# Reading a minibinder interface, swap by swap

The target is a sugar 3,4-ketoisomerase QdtA cupin domain-containing protein from a Nitrosopumilaceae archaeon.

Target sequence: MKPPRVEDLPRRIDLERHVTRSTGDRAPNGHLTVVWRDWDEILDHPPRMVYLTSVDKGGRKGPHLHLRRNSYFLCTGGAVVFVIRTGGGYQEIKLSESDAAMVYVPRNFASAHVNISDGPSQVLALADLAWRPDDNEMENVEFDGYDWGKWAAGAG

Starting minibinder, 85 residues: MIKKMVFLLEKKDGEYTVYAYAFEIEDNDKTHEIYIILNDKDKKFKLYAFFKDKRLEKYLPKILELLKKKYPDYEYGEIEYQKSR

Predicted complex (target, then binder):
């Protein structure tokens, strides 16, 4: 039996990030974060769909269950928490715009993300299966008993 | 410190049962994850650990303690590191 692979599990994936410099004086002027590159082996093949999605303050996307799509999510604005339903509960992974990381959500793991920042949030997604109308690939689901309110800013 | 132990899945494949867990680690004011896979045959676990930061290795003894508390009637093999991205 081959060893089991973590690539089949929901997880955080760290990304390569570099300081960039001005061509003239070589002063630091920003960063470059590599999201996808054909030889990195983060995805098994090139992404089939890449999209941006936003969530207003206090808002949430999902929960959604993808039956065939695997997804990779990067926070590009604000901060979010990904909530992924597992066999024994929920995995919660925070990402902010300052993190050089993605969250991997494989098919058959229902997930949502909640805006936990003080303004709008934005997420870049890479997917290995493009959305198509009427393909019945995605389901809306409920996380019964999950306390979404724990992510509310200033709630205490 | 280990903040949370999350059961991810159980998969049965013939004579083996695979359990997967994520352990959330707070270290240096950053959140990290260690993934543990337990491959059960005849009440014997082969264990696999996945993490990128080698410095998190110091948390493996506590992780093993938590697993032994949950599965006290199992024999525990050595932890093998697996490559992960």
């Amino acid at each position: 039996m081959k060893p089991p692979r973590v690539e089949d599990l929901p997880r955080r994936i760290d990304l390569e990030r570099h300081v960039t410099r001005s061509t003239g004086d070589r002063a630091p002027n920003g960063h470059l974060t590599v999201v996808w590159r054909d030889w990195d082996e983060i995805l098994d093949h090139p992404p089939r769909m890449v999209y941006l999605t936003s969530v207003d303050k206090g808002g949430r996307k999902g929960p959604h269950l993808h039956l065939r799509r695997n997804s990779y999510f990067l926070c590009t604005g604000g901060a979010v928490v990904f909530v992924i339903r597992t066999g024994g509960g929920y995995q919660e992974i925070k990402l902010s715009e300052s993190d050089a990381a993605m969250v991997y959500v494989p098919r058959n793991f229902a997930s949502a993300h909640v805006n936990i920042s003080d303004g709008p949030s934005q997420v870049l997604a890479l997917a290995d299966l493009a959305w198509r109308p009427d393909d019945n690939e995605m389901e809306n689901v409920e996380f019964d008993g999950y306390d979404w309110g724990k992510w509310a800013a200033g709630a205490g | 410190m280990i903040k949370k132990m999350v059961f991810l899945l159980e998969k049965k494949d013939g004579e083996y049962t695979v359990y997967a867990y994520a352990f959330e680690i707070e270290d240096n004011d950053k959140t990290h994850e260690i993934y543990i896979i337990l491959n059960d045959k005849d009440k014997k676990f082969k264990l696999y650990a996945f993490f990128k930061d080698k410095r998190l290795e110091k948390y493996l003894p506590k992780i093993l303690e938590l697993l032994k508390k949950k599965y006290p009637d199992y024999e525990y093999g050595e932890i093998e590191y697996q490559k992960s991205r």

The binder's first strand lies along target Thr86 to Glu92, making backbone hydrogen bonds there. Its other strands cover the target's N-terminal stretch, including nonpolar Met1, Pro3, Pro4, Val6 and Leu9 and charged Arg11.

All structures and binding outcomes here are predictions, with no experimental measurements behind them. Each trial alters the incumbent, the best design so far.

## Trial 1

Is swapping binder glutamine 82 to tyrosine a gain, a loss or neutral for binding?

Result: Neutral, as predicted; the starting design stays. In its loop, Gln82 only grazes target Pro3, and the tyrosine finds no lasting partner.

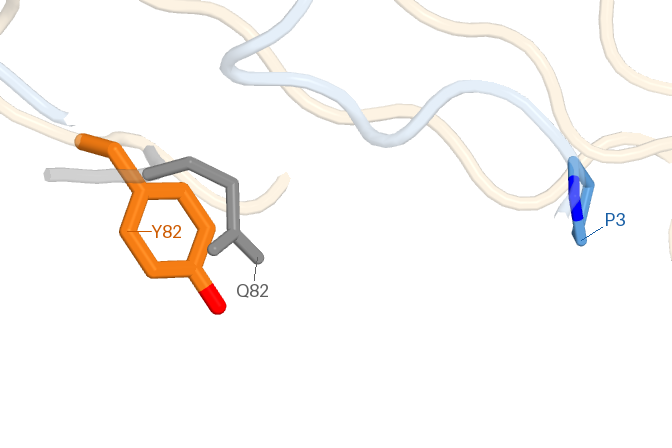
Glutamine 82 to tyrosine near target Pro3, with the old side chain gray, the new orange and target residues blue. Each close-up shows one of several predicted models, with close polar atoms joined by dashes; the description keeps to bonds found in a majority of the models.

## Trial 2

If built, would the glutamate 33 to tyrosine variant beat the incumbent at binding?

Result: Most likely, yes, by a large predicted margin, and it becomes the incumbent. On strand 3, Glu33 only brushes target Arg12 and Ile93. Tyrosine packs against both and hydrogen-bonds to the target's Glu92 backbone. Its ring probably supplies nonpolar surface that glutamate lacks.

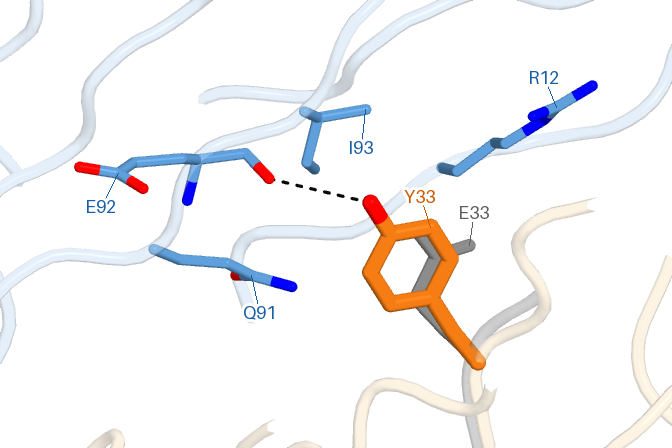
Glutamate 33 to tyrosine, with target Arg12, Glu92 and Ile93.

## Trial 3

Might the asparagine 39 to valine variant bind more poorly?

Result: No; predicted binding is similar, and the incumbent stays. Either side chain rests against target Met1 from strand 3.

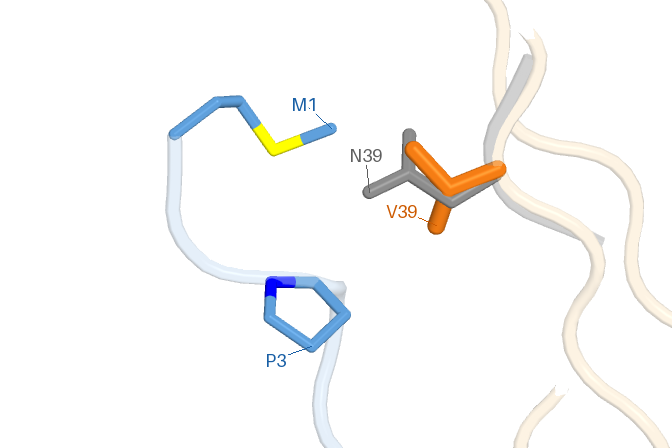
Asparagine 39 to valine, with target Met1 and Pro3.

## Trial 4

Gain, loss or no change from phenylalanine 50 to asparagine, lysine 52 to isoleucine and arginine 85 to tyrosine?

Result: A large predicted loss, with no reliable placement on the target. In the incumbent, Phe50 on strand 4 covers target Val6, while loop residues Lys52 and Arg85 respectively form a salt bridge with target Asp14 and touch target Ile42. No single swap can be blamed.

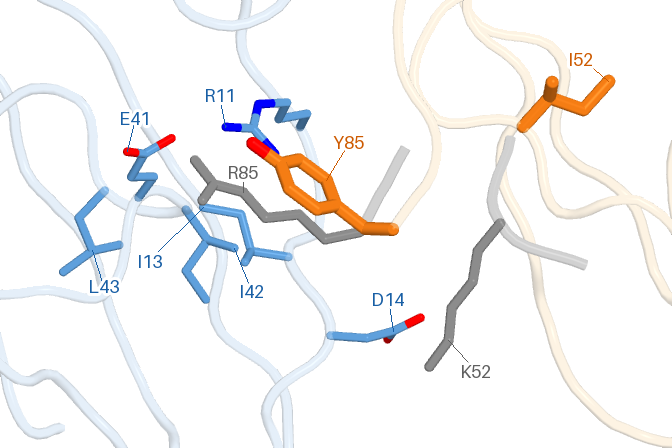
Arginine 85 to tyrosine and lysine 52 to isoleucine, with target Asp14, Glu41 and Ile42.

## Trial 5

Is valine 6 to glutamate tolerated without loss of affinity?

Result: No, predicted affinity falls sharply. Binder Val6, on strand 1, packs against target Gln91; glutamate only skims that residue and target Glu92, whose like charge may repel it. Contacts shift elsewhere too, with binder Leu9 leaving target Phe109.

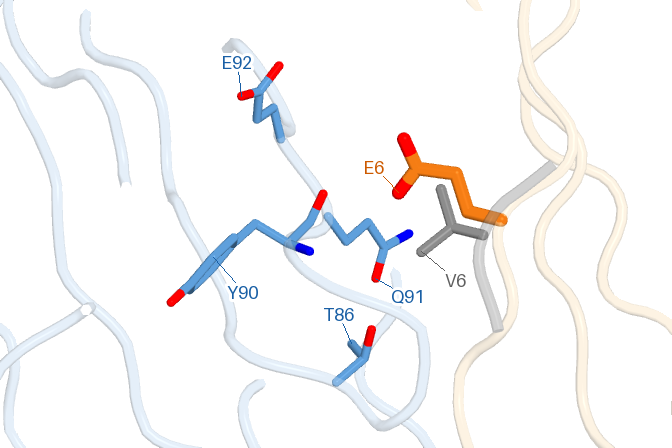
Valine 6 to glutamate, with target Tyr90, Gln91 and Glu92.

## Trial 6

Do lysine 4 to alanine, leucine 8 to lysine and arginine 85 to tyrosine together count as gain, loss or neutral?

Result: A large predicted loss, leaving no trustworthy bound model. On the incumbent's first strand, Lys4 pairs with target Glu92 and Leu8 nestles against target Leu9 and Thr86; binder Arg85 meets target Ile42. Removing a salt bridge and putting charge against nonpolar surface could both contribute.

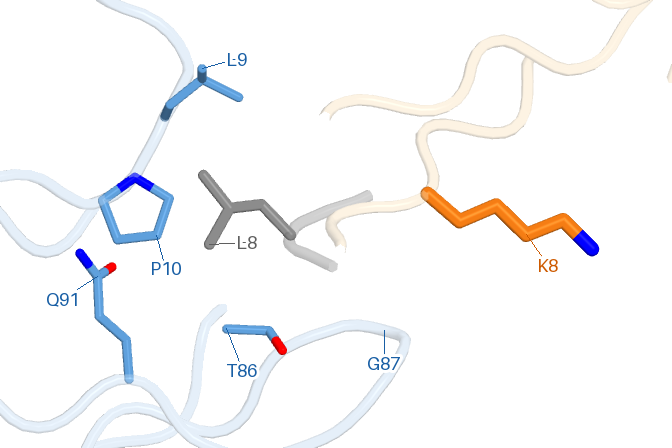
Leucine 8 to lysine, overlaid on the incumbent's pose, with target Leu9, Thr86 and Gly87.

## Trial 7

Would the arginine 85 to glutamate variant, once built, outbind the incumbent?

Result: Probably not; it is predicted to fall short. The binder's terminal arginine leans on target Ile42, whereas glutamate keeps no stable contact. Nearby target Glu41 may disfavor another negative charge.

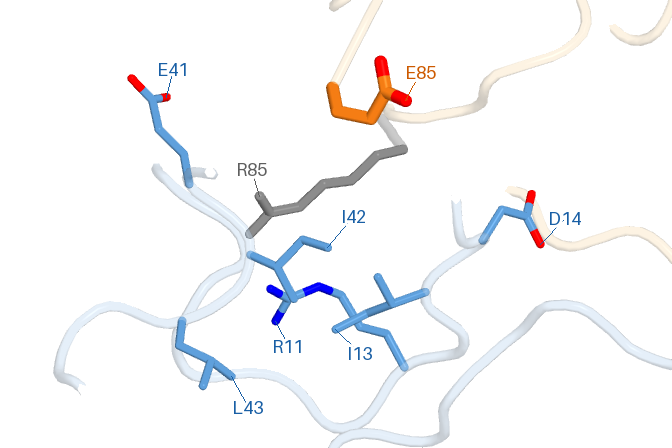
Arginine 85 to glutamate, with target Arg11, Glu41 and Ile42.

## Trial 8

Might tyrosine 35 to tryptophan weaken binding?

Result: Yes, much poorer binding is expected, and the variant cannot be placed with confidence. Tyr35, on strand 3, lies against target Val6 and Arg11 and hydrogen-bonds to the target's Arg12 backbone. The site seems to need tyrosine's particular shape and hydroxyl.

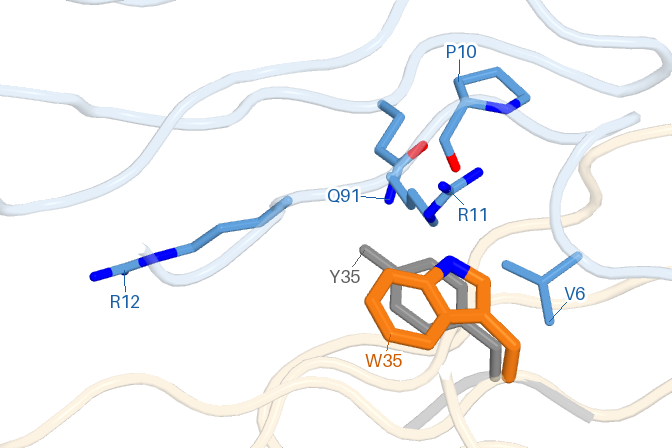
Tyrosine 35 to tryptophan, with target Val6, Arg11 and Arg12.

## Trial 9

Gain, loss or no change from glutamate 24 to glycine?

Result: A large predicted loss, with no dependable binding arrangement. Glu24 hardly reaches target Glu92, so contacts explain little. Flexible glycine may destabilize the binder's second strand, where it sits.

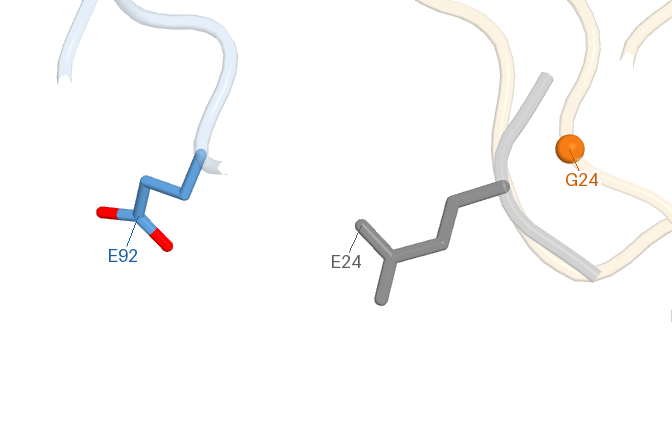
Glutamate 24 to glycine, with target Glu92.

## Trial 10

Are isoleucine 37 to leucine, lysine 46 to asparagine and glutamine 82 to tyrosine tolerated together?

Result: Yes, and predicted affinity even improves; all three enter the incumbent. On strand 3, Leu37 keeps target Pro4 and trades target Leu9 for Val6. On strand 4, Asn46 mostly gives up lysine's contact with target Met1. Binder Tyr82 now hydrogen-bonds to that methionine's backbone and packs against target Pro3. The tyrosine alone is neutral in trial 1, so credit stays with the combination.

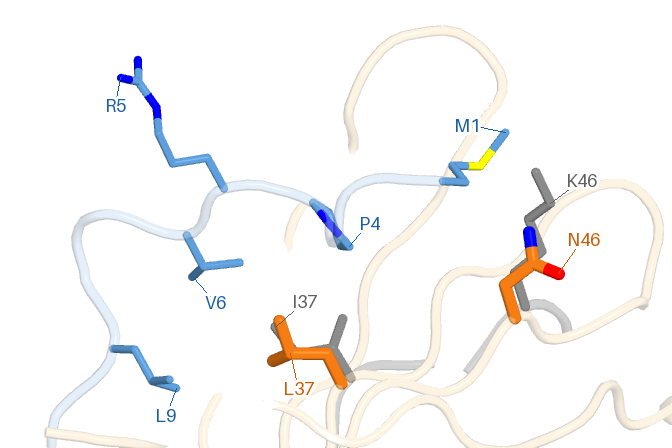
Isoleucine 37 to leucine and lysine 46 to asparagine, with target Met1, Pro4, Val6 and Leu9.

## Trial 11

Which label fits lysine 4 to glutamine, tyrosine 35 to leucine and leucine 37 to glutamate: gain, loss or neutral?

Result: Loss, predicted to be large, with no credible complex. The swaps remove the side chains that pair with target Glu92, hydrogen-bond to its Arg12 backbone and cover its Pro4 and Val6. Glutamate probably suits that nonpolar patch poorly, but the effects cannot be separated.

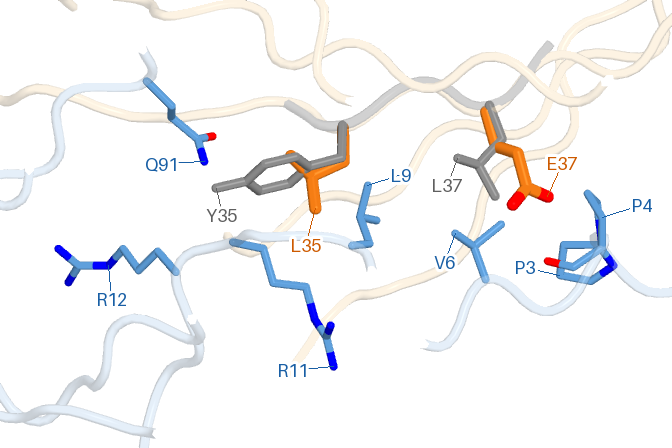
Tyrosine 35 to leucine and leucine 37 to glutamate, overlaid on the incumbent's pose, with target Pro4, Val6, Arg11 and Arg12.

## Trial 12

Built on the present incumbent, would asparagine 39 to valine bind better?

Result: Probably not; weaker binding is predicted. Binder Asn39 now sits against target Pro4, while valine only grazes target Met1 and Pro4. The same swap is neutral in trial 3, suggesting that its effect depends on the surrounding residues.

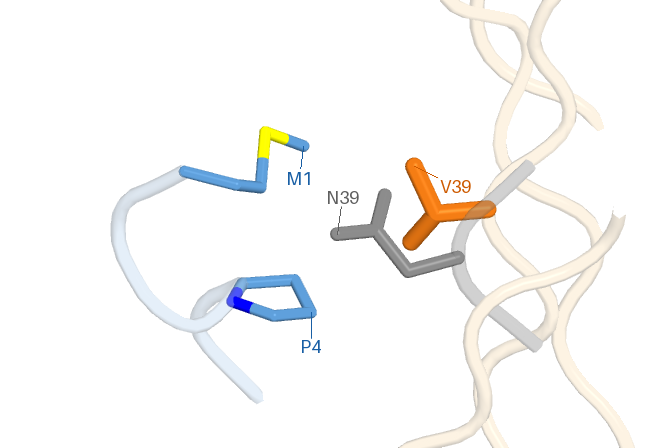
Asparagine 39 to valine, with target Met1 and Pro4.

## Trial 13

Might the leucine 8 to histidine variant bind more poorly?

Result: Yes, far poorer binding is expected, and no convincing pose emerges. Binder Leu8 fits against target Leu9, Thr86 and Gln91, while its backbone bonds to that of target Gly87. A flat, polar ring probably cannot reproduce this aliphatic packing.

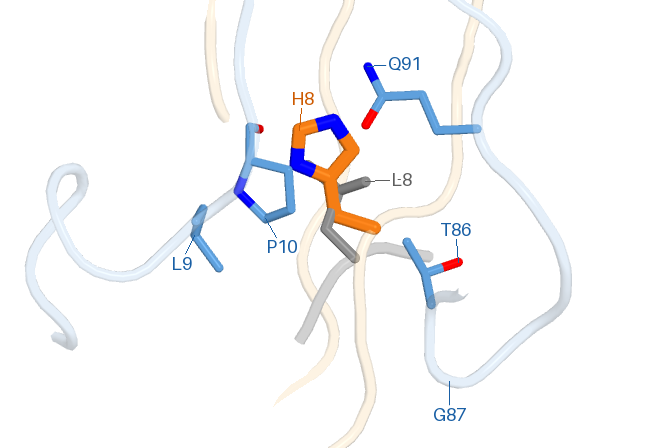
Leucine 8 to histidine, with target Leu9, Thr86, Gly87 and Gln91.

## Trial 14

Gain, loss or no change from glutamate 80 to leucine?

Result: A predicted loss. Loop residue Glu80 scarcely meets target Met1, and leucine holds no contact. Elsewhere, binder Tyr48 leaves target Lys2 and binder Ala20 gains target Leu9. These small shifts do not clearly explain the outcome.

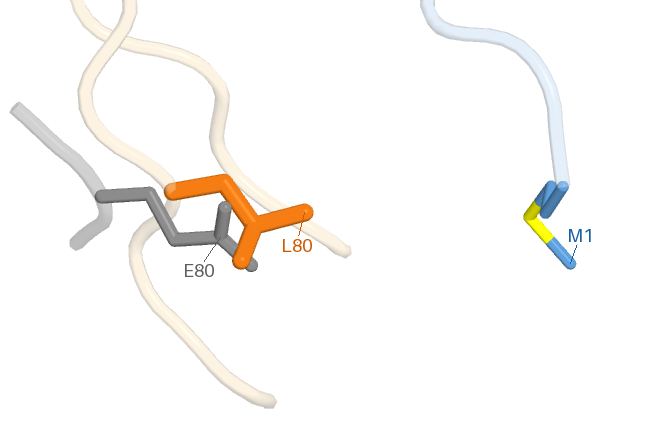
Glutamate 80 to leucine, with target Met1.

## Trial 15

Are leucine 8 to phenylalanine, leucine 9 to glutamine and tyrosine 33 to tryptophan tolerated together?

Result: No, much of the predicted affinity is lost. Phe8 keeps target Leu9 and the backbone bond but loses target Thr86 and Gln91. On strand 1, binder Leu9 covers target Val6, Leu9 and Phe109, whereas glutamine only brushes the last. Trp33 gives up target Arg12 and Ile93. Packing thins at all three positions, so each may contribute.

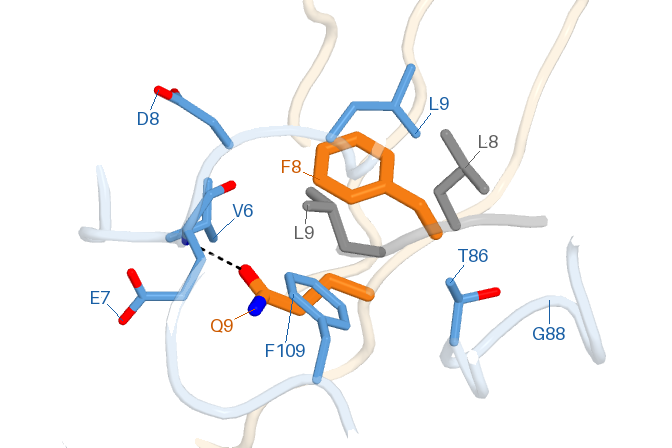
Leucine 8 to phenylalanine and leucine 9 to glutamine, with target Val6, Leu9, Thr86 and Phe109.

## Trial 16

Is aspartate 27 to glutamate a gain, a loss or neutral?

Result: Neutral in the prediction, so the incumbent stays. Neither side chain at this strand 2 position steadily engages the target, and the charge is unchanged.

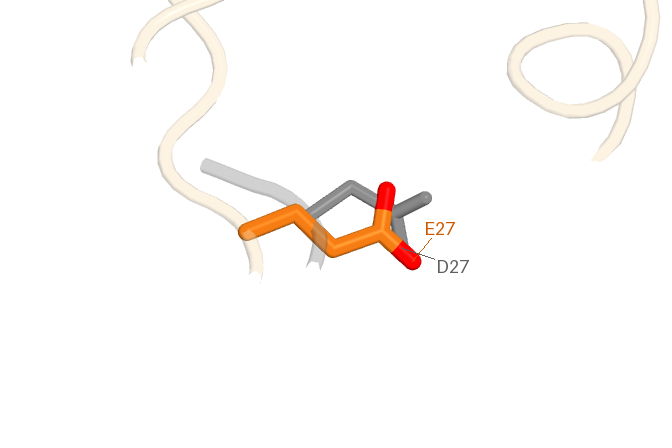
Aspartate 27 to glutamate, with no target residue close enough to draw.

## Trial 17

Would a variant with glutamate 24 to glutamine and phenylalanine 50 to methionine beat the incumbent?

Result: Most likely, yes; predicted binding improves, and both swaps are kept. Position 50 moves from target Pro3 to Arg11, while position 24 still only skims target Glu92. Binder Val6 also gains target Tyr90, though some packing on the target's Pro4 and Val6 goes. Glutamine may ease charge repulsion, and flexible methionine may fit along arginine, but neither is tested alone.

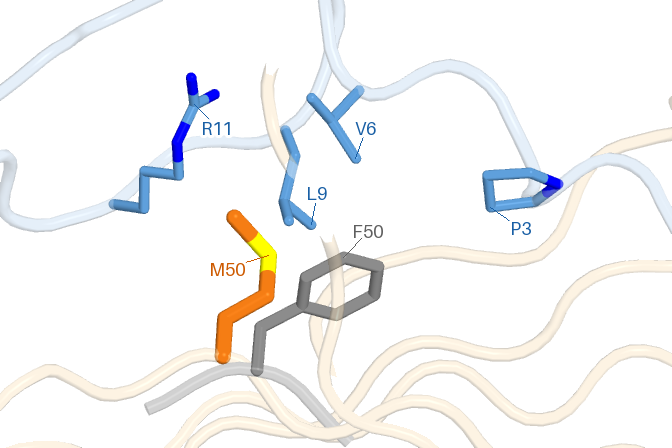
Phenylalanine 50 to methionine, with target Pro3, Val6, Leu9 and Arg11.

## Trial 18

Might tyrosine 35 to valine weaken binding?

Result: Yes, much weaker binding is expected, with no reliable docked position. Tyr35 now packs against target Arg11 and Gln91 and hydrogen-bonds to both Gln91 and the target's Arg12 backbone. Valine, like tryptophan and leucine, lacks the phenol group that seems to suit this site.

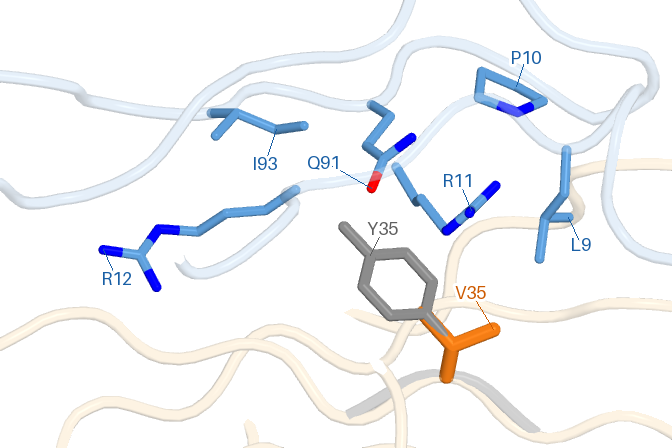
Tyrosine 35 to valine, overlaid on the incumbent's pose, with target Arg11, Arg12 and Gln91.

## What the predictions favor

The best design comes from trial 17 and is predicted to bind far better than the start. It carries the new residues Gln24, Tyr33, Leu37, Asn46, Met50 and Tyr82.

Final sequence: MIKKMVFLLEKKDGEYTVYAYAFQIEDNDKTHYIYILLNDKDKKFNLYAMFKDKRLEKYLPKILELLKKKYPDYEYGEIEYYKSR

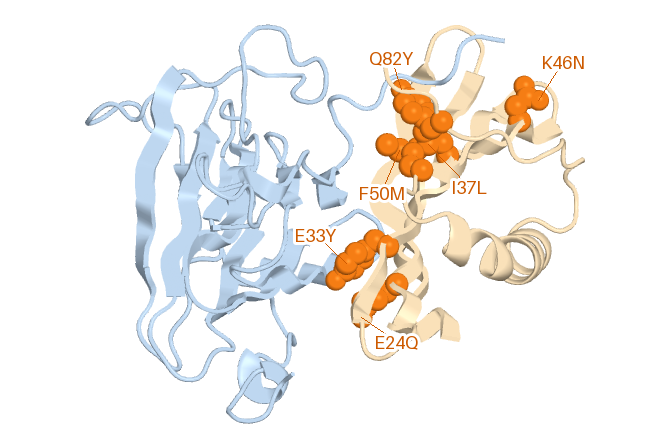
The final complex, with the target pale blue, the binder pale orange and side chains that differ from the start as orange spheres.

The predictions favor tyrosines at binder positions 33 and 35, combining ring packing around target Arg11, Arg12 and Ile93 with hydrogen bonds to the target's backbone. On the binder's first strand, which bonds to target Thr86 through Gly88, they favor aliphatic Val6 and Leu8.

Support for several other binder residues comes only from combined swaps: positive Lys4 opposite target Glu92, neutral Gln24 nearby, and nonpolar Leu9, Leu37 and Met50 with aromatic Tyr82 along the target's N-terminal stretch.

The predictions disfavor glutamate at binder positions 6 and 85, histidine at 8, glycine at 24, leucine at 80 and, in the later design, valine at 39. Every variant that replaces binder Tyr35 fares far worse.